Side-chain substitutions in an antibody Fv against peptidyl-tRNA hydrolase

The starting design is an antibody Fv that sits with both chains against a patch of helix, loop and strand on a eukaryotic peptidyl-tRNA hydrolase. All structures and binding outcomes here are computed, not measured.

Target: MAAPGACGSGRLVQYVVVRADLQETLAWPLGAVIAQACHAATAAVHLYYHDSSTRSYLSQLDSMHKVVLEAPDEATLVNLSKILKEENIDHKLWIEQPENIPTCIALKPYPKEDVHKHLKRLKLLK

Starting design: VH: QVQLVQSGAEVKKPGASVKVSCKAFGYTFTSHAIHWVRQAPGQGLEWVGWIKPRNGETNYAQKFQGRVTMTRDTSISTAYMELSRLRSDDTAVYYCARPGDKFSSLGIWGQGTMVTVSS VL: DIQMTQSPSSVSASVGDRVTIACRASESVYRVLNWYQQRPGKAPQLLIYAASNLESGVPSRFSGSGSGTDFTLTINSLQPEDFATYYCQQLRTLPLTFGGGTKLEIK

The predicted pose of the binder on its target:
Amino acid sequence: MAAPGACGSGRLVQYVVVRADLQETLAWPLGAVIAQACHAATAAVHLYYHDSSTRSYLSQLDSMHKVVLEAPDEATLVNLSKILKEENIDHKLWIEQPENIPTCIALKPYPKEDVHKHLKRLKLLK
Amino acid sequence: QVQLVQSGAEVKKPGASVKVSCKAFGYTFTSHAIHWVRQAPGQGLEWVGWIKPRNGETNYAQKFQGRVTMTRDTSISTAYMELSRLRSDDTAVYYCARPGDKFSSLGIWGQGTMVTVSS
Amino acid sequence: DIQMTQSPSSVSASVGDRVTIACRASESVYRVLNWYQQRPGKAPQLLIYAASNLESGVPSRFSGSGSGTDFTLTINSLQPEDFATYYCQQLRTLPLTFGGGTKLEIK
């Protein structure tokens, strides 16, 4: 059993933040929006594959946990990426081709408490 | 064959309303938004708005807010655009269009419906 | 709103000529820039999506380039059937906006 210093933190979550305006304003079909989340999540896992948190997350394939949040628009998404970068929170900002537009952020798997403060104002994607 | 087929030409007096239909063929009607775009004679293209057939949600260009209503009937795969309080400068061909394989573009267009507003 | 400015508004050219048409956006649209051809009396037809990608069935003499705010449509070896009006269009943001059009007249 791990040392007590990790109490309340052990459950790894991969947070994914999707632009809500893709579907709501730009009328993208649901499948195209889901693909953005898949792109970002896959890319984040690949980019940080050798990190211990990512390896630990992947070691439990039948119990991986993701939380999908929404950002209302492009500006909110891009600003979040800037904040995460300044705070050294590992993530991928997905830029969809061929359009070359930002659509989604996926974090490296983290304990919820390590990243929650940056994400707490965002709603679940419904 | 994917296509959009629109209702026939309309002649209206100022102050009236017009309702143009757009029937979809060859695909799942609820899978794509329907956009409406108009073109006055000899002029360029102007976006009016869109409707999501799945839930009826709409988004209108500010110029048309309050005068345009977009609806659909999913049982007959048909979208509608109604424009009220018509003015002579509403004379235009009205097109419905659907995104193609790339959802940032309009790949499928109806044939257009001429709406003429004259006294 | 993102304003789309096309130039020239019209151009006369001969069969076999190379023609270029410019489109400028008032702010970056990344690569979310489409080109349409409209023949007289017909609906617009998508030619190019995402700045440079040809729609299926479009002849290879058409090409597009650009990113951000400045875009071009090029027609190499102009053909008689290319007589039409050409529109650029952005869909980075709503409202969806079109350029004013460029009428191509064949000499």

Residues are numbered sequentially along each chain. Heavy-chain Trp50, Lys52 and Phe103 and light-chain Leu94 meet the target between Gln23 and Ala32. Heavy-chain Lys102 and Ser104 and light-chain Arg31, Val32, Tyr49 and Ala50 gather around the target's Pro98–Glu99 loop, while light-chain Tyr30 and Arg92 reach target Glu74. Each round modifies the template, meaning the best design so far.

Round 1 makes heavy-chain Trp50Val in CDR-H2. The tryptophan lies against target Glu24, Thr25 and Ala27 and hydrogen-bonds to the Thr25 backbone. With this substitution, predicted affinity falls sharply, and the starting design remains the template. The variant cannot be placed reliably, but valine presumably lacks the reach to cover this surface, and its side chain cannot donate a hydrogen bond.

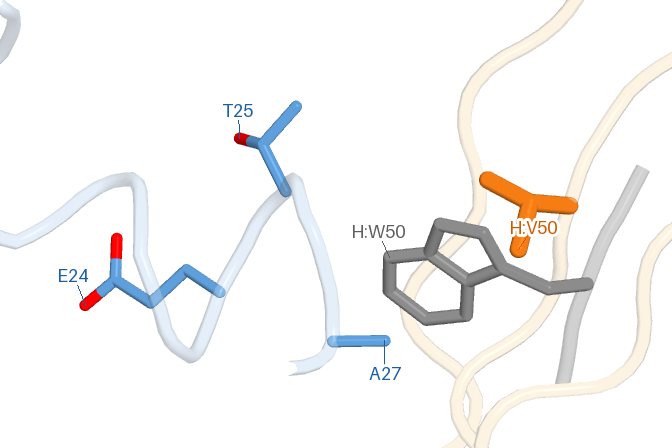
Heavy-chain Trp50Val, with the old side chain gray, the new one orange, and target Glu24, Thr25 and Ala27 blue. Each close-up shows one of several predicted models, with close polar atoms joined by dashes; the description keeps to bonds found in a majority of the models.

Round 2 makes heavy-chain Glu57Lys in CDR-H2, where the glutamate grazes target Glu24. Here the substitution raises predicted binding, and the variant becomes the template. Lysine finds no lasting partner, so the likely benefit is electrostatic: a positive charge replaces a negative one near an acidic target residue.

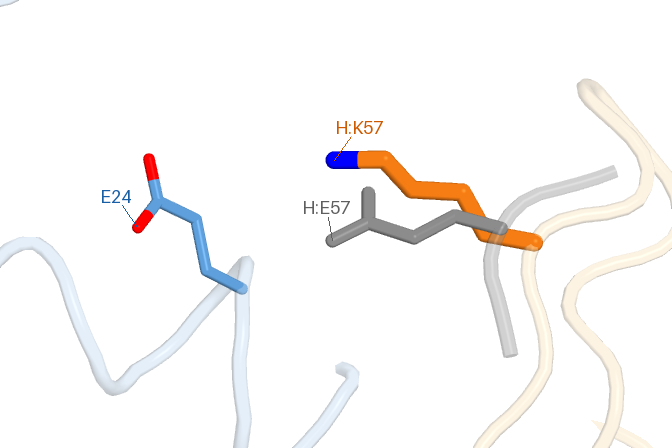
Heavy-chain Glu57Lys with target Glu24.

Round 3 makes heavy-chain Lys102Ser in CDR-H3. In the current template, the lysine forms a salt bridge with target Glu96 and rests on Pro98. The takeaway is that modelled binding holds about steady, so the template stays. Serine hydrogen-bonds to target Glu99, which may offset the lost contacts.

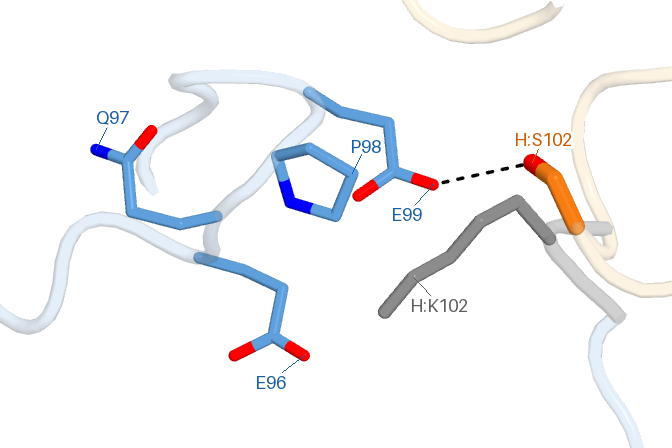
Heavy-chain Lys102Ser with target Glu96 through Glu99.

Round 4 makes light-chain Val32Trp in CDR-L1, where valine leans on target Glu99. Predicted binding afterward is much weaker, and valine is kept. The pose shifts, with tryptophan contacting target Leu22, Leu26 and Ile101 and hydrogen-bonding to Glu74. Light-chain Tyr30 loses its own hydrogen bond to target Glu74 and its packing against Asn100 and Ile101. The large ring apparently gains its contacts at the expense of a better arrangement.

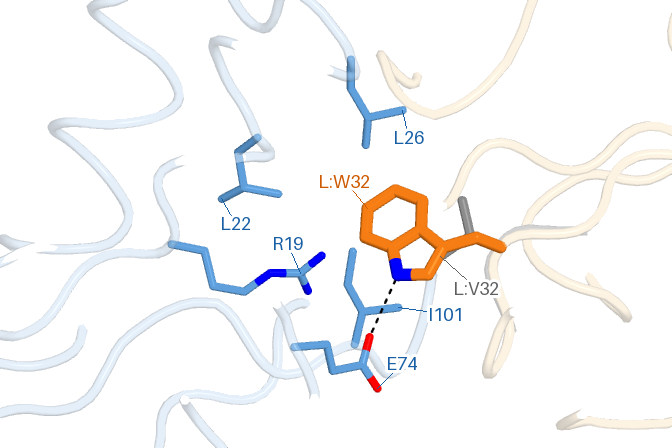
Light-chain Val32Trp, with the old binder overlaid on the new pose, near target Leu22, Leu26, Glu74 and Ile101.

Round 5 pairs heavy-chain Lys102Gly with light-chain Arg31Ser in CDR-L1. The lysine contacts target Glu96 and Pro98. The arginine hydrogen-bonds to the target's Pro98 backbone, lies along Glu99 and Asn100, and shares a backbone-to-backbone hydrogen bond with Glu99. With both substitutions, affinity is expected to stay put, and neither is adopted. Glycine only brushes target Glu99, serine keeps the backbone bond and packing there, and light-chain Leu91 settles against target Leu26. Neither long side chain seems essential, though opposing effects could cancel.

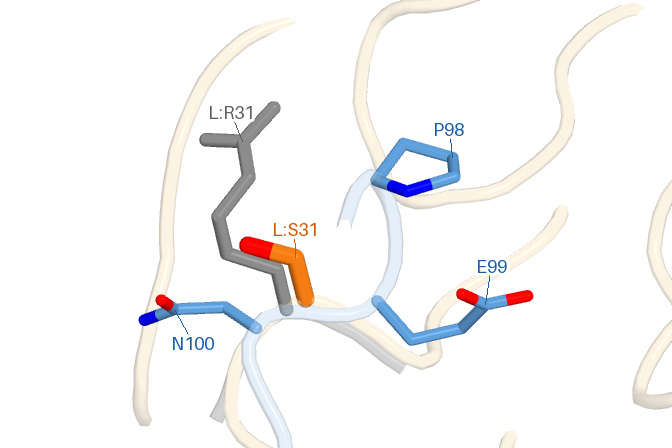
Light-chain Arg31Ser with target Pro98, Glu99 and Asn100.

Round 6 makes light-chain Arg31Tyr, replacing the same contacts with target Pro98, Glu99 and Asn100. Here the substitution lowers computed binding and is set aside. Tyrosine keeps the packing and the Glu99 backbone bond but loses the bond to Pro98. Serine lacks that bond too, so the contacts do not explain the drop; a rigid, bulky ring may fit this loop less well.

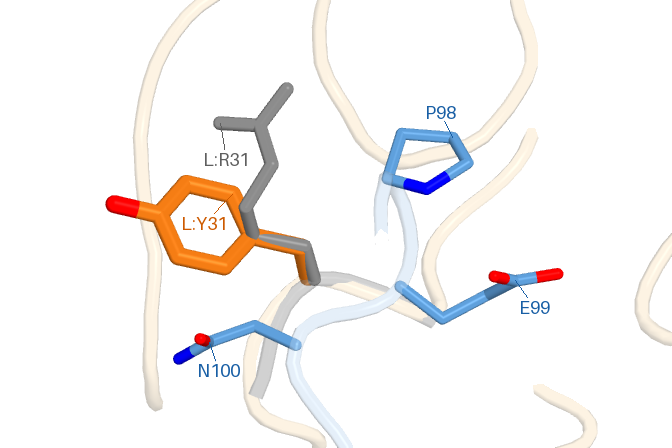
Light-chain Arg31Tyr with target Pro98, Glu99 and Asn100.

Round 7 makes light-chain Leu94Ser in CDR-L3, where leucine sits against target Thr25. The upshot is little change in predicted binding, and the template stands. Serine only skims target Thr25 and Leu26, but light-chain Leu91 gains contact with Leu26, perhaps compensating.

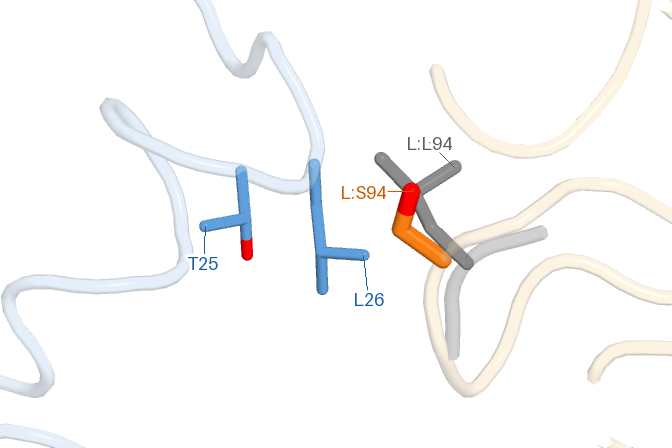
Light-chain Leu94Ser with target Thr25 and Leu26.

Round 8 combines light-chain Tyr30Met and Val32Ile in CDR-L1. The tyrosine hydrogen-bonds to target Glu74 and lies against it and Asn100, Ile101 and Pro102, while the valine touches Glu99. Modelled binding after these substitutions is far weaker, and both are dropped. No dependable pose emerges. Losing the tyrosine's ring and hydroxyl is a plausible cause, but so is crowding at position 32, and this round cannot separate them.

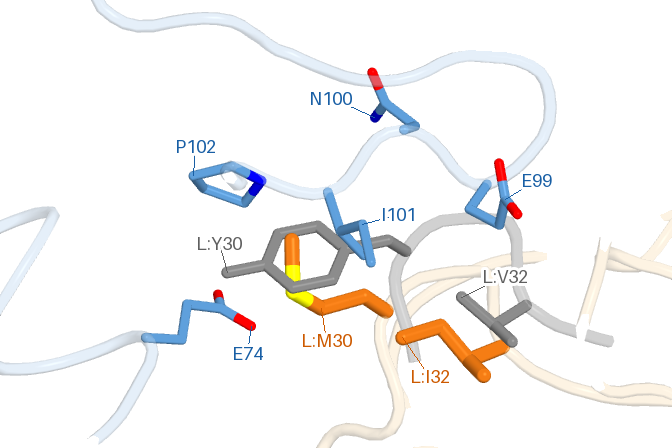
Light-chain Tyr30Met and Val32Ile with target Glu74 and Glu99 through Pro102.

Round 9 makes heavy-chain Trp50Val on the template carrying heavy-chain Lys57. The tryptophan here covers target Thr25 and Ala27 and bonds to the Thr25 backbone. With valine, affinity is predicted to decrease steeply, so tryptophan stays. Valine scarcely reaches target Ala27, and heavy-chain Lys102 comes off target Pro98, suggesting that the tryptophan also steadies contacts elsewhere.

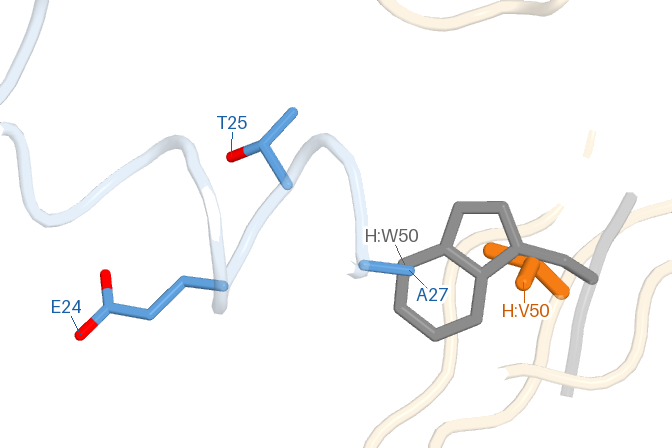
Heavy-chain Trp50Val with target Glu24, Thr25 and Ala27.

Round 10 makes light-chain Arg31Lys, where arginine runs along target Pro98 to Asn100. Here the substitution keeps predicted binding about level, leaving the template unchanged. Lysine preserves the packing and the Glu99 backbone bond, and light-chain Leu91 gains contact with target Leu26. The bond to target Pro98 is lost and appears dispensable.

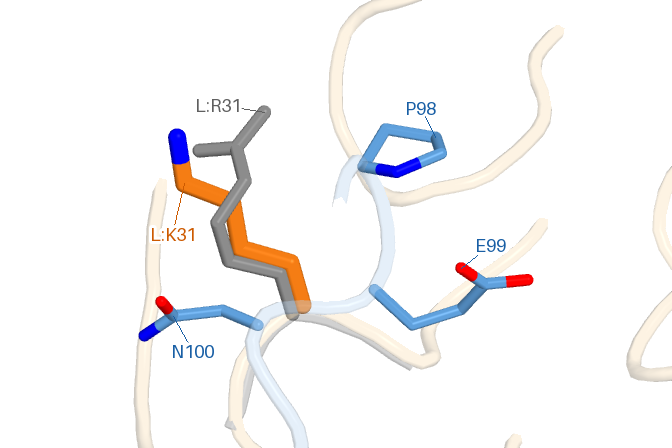
Light-chain Arg31Lys with target Pro98, Glu99 and Asn100.

Round 11 combines light-chain Leu91Gly and Leu94Met in CDR-L3. The first leucine grazes target Leu26, and the second rests on Thr25. The takeaway is that computed binding improves, and both enter the template. Glycine remains marginal to Leu26, methionine spans Thr25 and Leu26, and heavy-chain Asn59 gains a hydrogen bond to the target's Thr25 backbone. A flexible methionine and the room left by glycine may let this helix sit closer, but neither substitution can be credited alone.

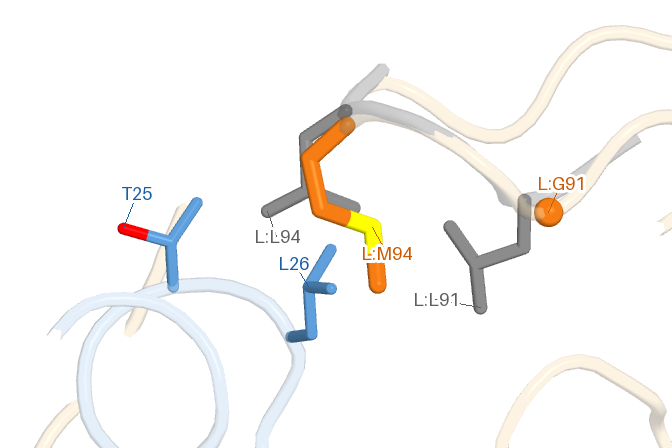
Light-chain Leu91Gly and Leu94Met with target Thr25 and Leu26.

Round 12 pairs heavy-chain Ser31Leu in CDR-H1 with light-chain Arg31Lys. The serine brushes target Pro29, and the arginine holds Pro98 to Asn100. Predicted binding afterward is about the same, and neither is carried forward. Leucine is still at the fringe of Pro29, probably too peripheral to matter, while lysine again keeps all but the Pro98 bond.

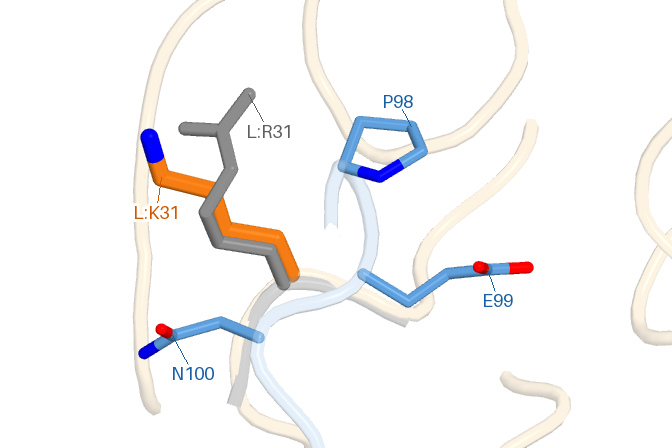
Light-chain Arg31Lys beside target Pro98, Glu99 and Asn100.

Round 13 makes heavy-chain Lys57Arg, where lysine now lightly touches target Glu24. With arginine, affinity is expected to stay roughly where it is, so lysine remains. Arginine makes no persistent contact, consistent with charge mattering more than shape here.

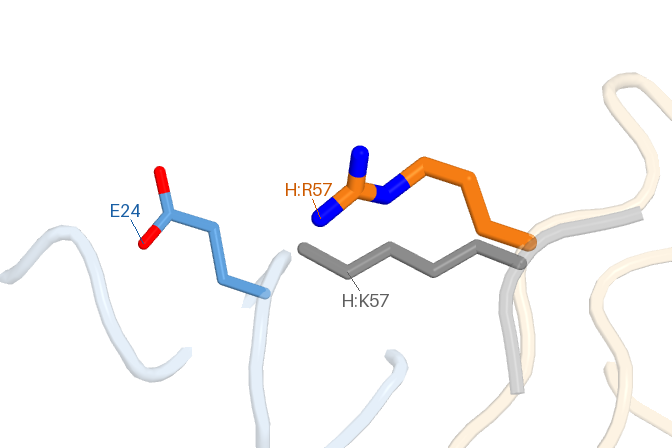
Heavy-chain Lys57Arg with target Glu24.

Round 14 makes light-chain Arg31Val, at the residue bonded to the backbones of target Pro98 and Glu99. Here the substitution greatly lowers modelled binding, and arginine is retained. Valine keeps only packing against Glu99, and heavy-chain Asn59 loses its bond to target Thr25. Serine, tyrosine and lysine all preserve the Glu99 backbone bond, so valine's branching close to the main chain may be what disrupts it.

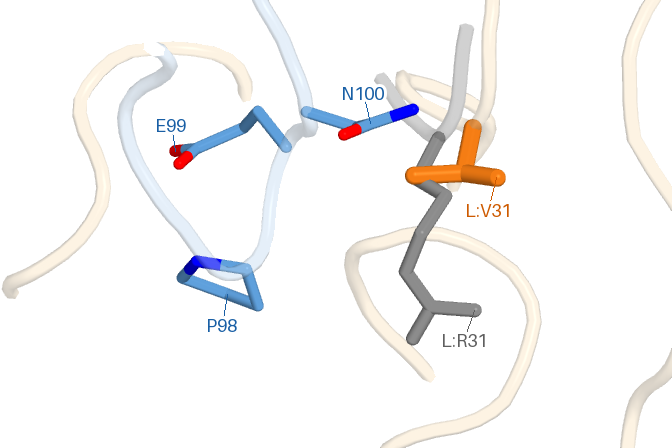
Light-chain Arg31Val with target Pro98, Glu99 and Asn100.

Round 15 combines heavy-chain Trp50Asp with light-chain Asn53Val in CDR-L2. The tryptophan covers target Glu24, Thr25 and Ala27, and the asparagine touches Pro98. The upshot is that predicted binding deteriorates badly, and the template stands. Valine maintains the Pro98 contact, whereas aspartate hardly reaches Thr25 and brings negative charge near Glu24. Given the Trp50Val results, losing tryptophan is the likelier cause, though this pair does not isolate it.

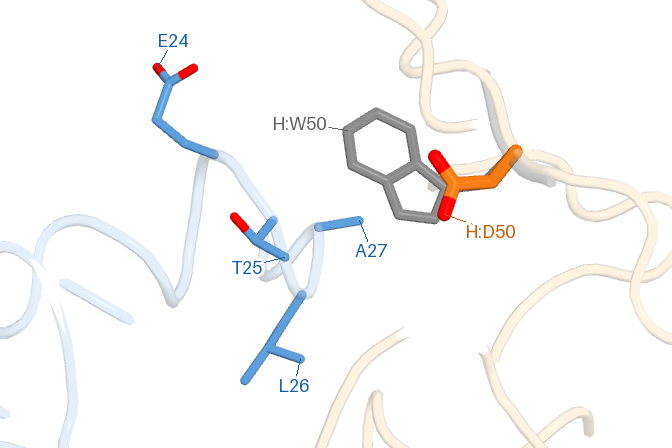
Heavy-chain Trp50Asp with target Glu24 through Ala27.

Round 16 makes heavy-chain Lys102Arg. In this template, the lysine rests against target Pro98 and Glu99 without a salt bridge. Predicted binding after the substitution is stronger, and it joins the template. Arginine keeps that packing, forms salt bridges with target Glu96 and Glu99, and hydrogen-bonds to the Gln97 backbone. Its broad guanidinium group probably engages the acidic loop more fully than lysine, serine or glycine can.

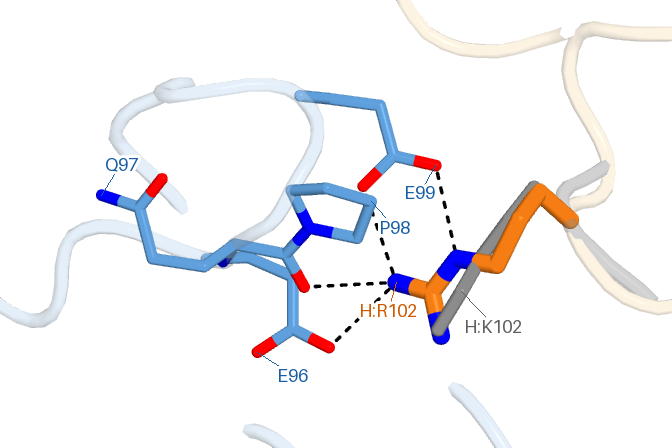
Heavy-chain Lys102Arg with target Glu96 through Glu99.

The best design in the series carries heavy-chain Glu57Lys and Lys102Arg with light-chain Leu91Gly and Leu94Met. It ranks far above the start in predicted binding, and its interface is modelled with confidence.

Best design: VH: QVQLVQSGAEVKKPGASVKVSCKAFGYTFTSHAIHWVRQAPGQGLEWVGWIKPRNGKTNYAQKFQGRVTMTRDTSISTAYMELSRLRSDDTAVYYCARPGDRFSSLGIWGQGTMVTVSS VL: DIQMTQSPSSVSASVGDRVTIACRASESVYRVLNWYQQRPGKAPQLLIYAASNLESGVPSRFSGSGSGTDFTLTINSLQPEDFATYYCQQGRTMPLTFGGGTKLEIK

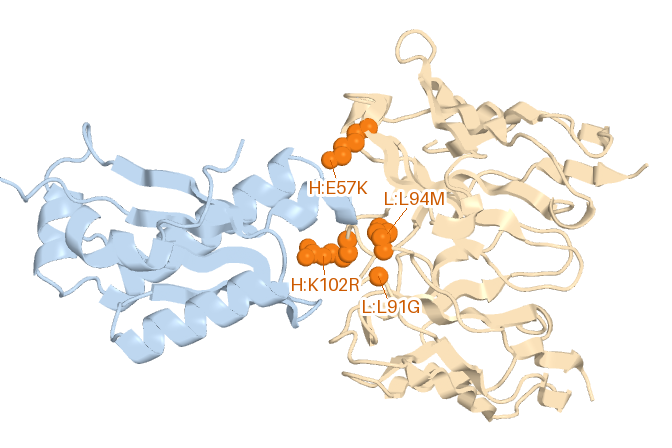
The whole complex, with the target pale blue, the binder pale orange, and side chains that differ from the start as orange spheres.

Against this target, the predictions favor aromatic anchors that also hydrogen-bond: heavy-chain Trp50 on target Glu24, Thr25 and Ala27 and, on less direct evidence, light-chain Tyr30 between target Glu74 and Asn100 to Pro102. They favor positive charge facing the target's glutamates, with arginine at heavy-chain 102 and either lysine or arginine at heavy-chain 57. Near target Thr25 and Leu26, they prefer light-chain Gly91 and Met94 as a pair. Heavy-chain Lys52 and Phe103 and light-chain Arg92 also carry contacts, though alternatives there are untested.

Light-chain 31 does best with a residue that preserves the backbone bond to target Glu99, such as arginine, lysine or probably serine. The predictions argue against valine or tyrosine there, against a small or acidic residue at heavy-chain 50, and against a bulky ring in place of light-chain Val32.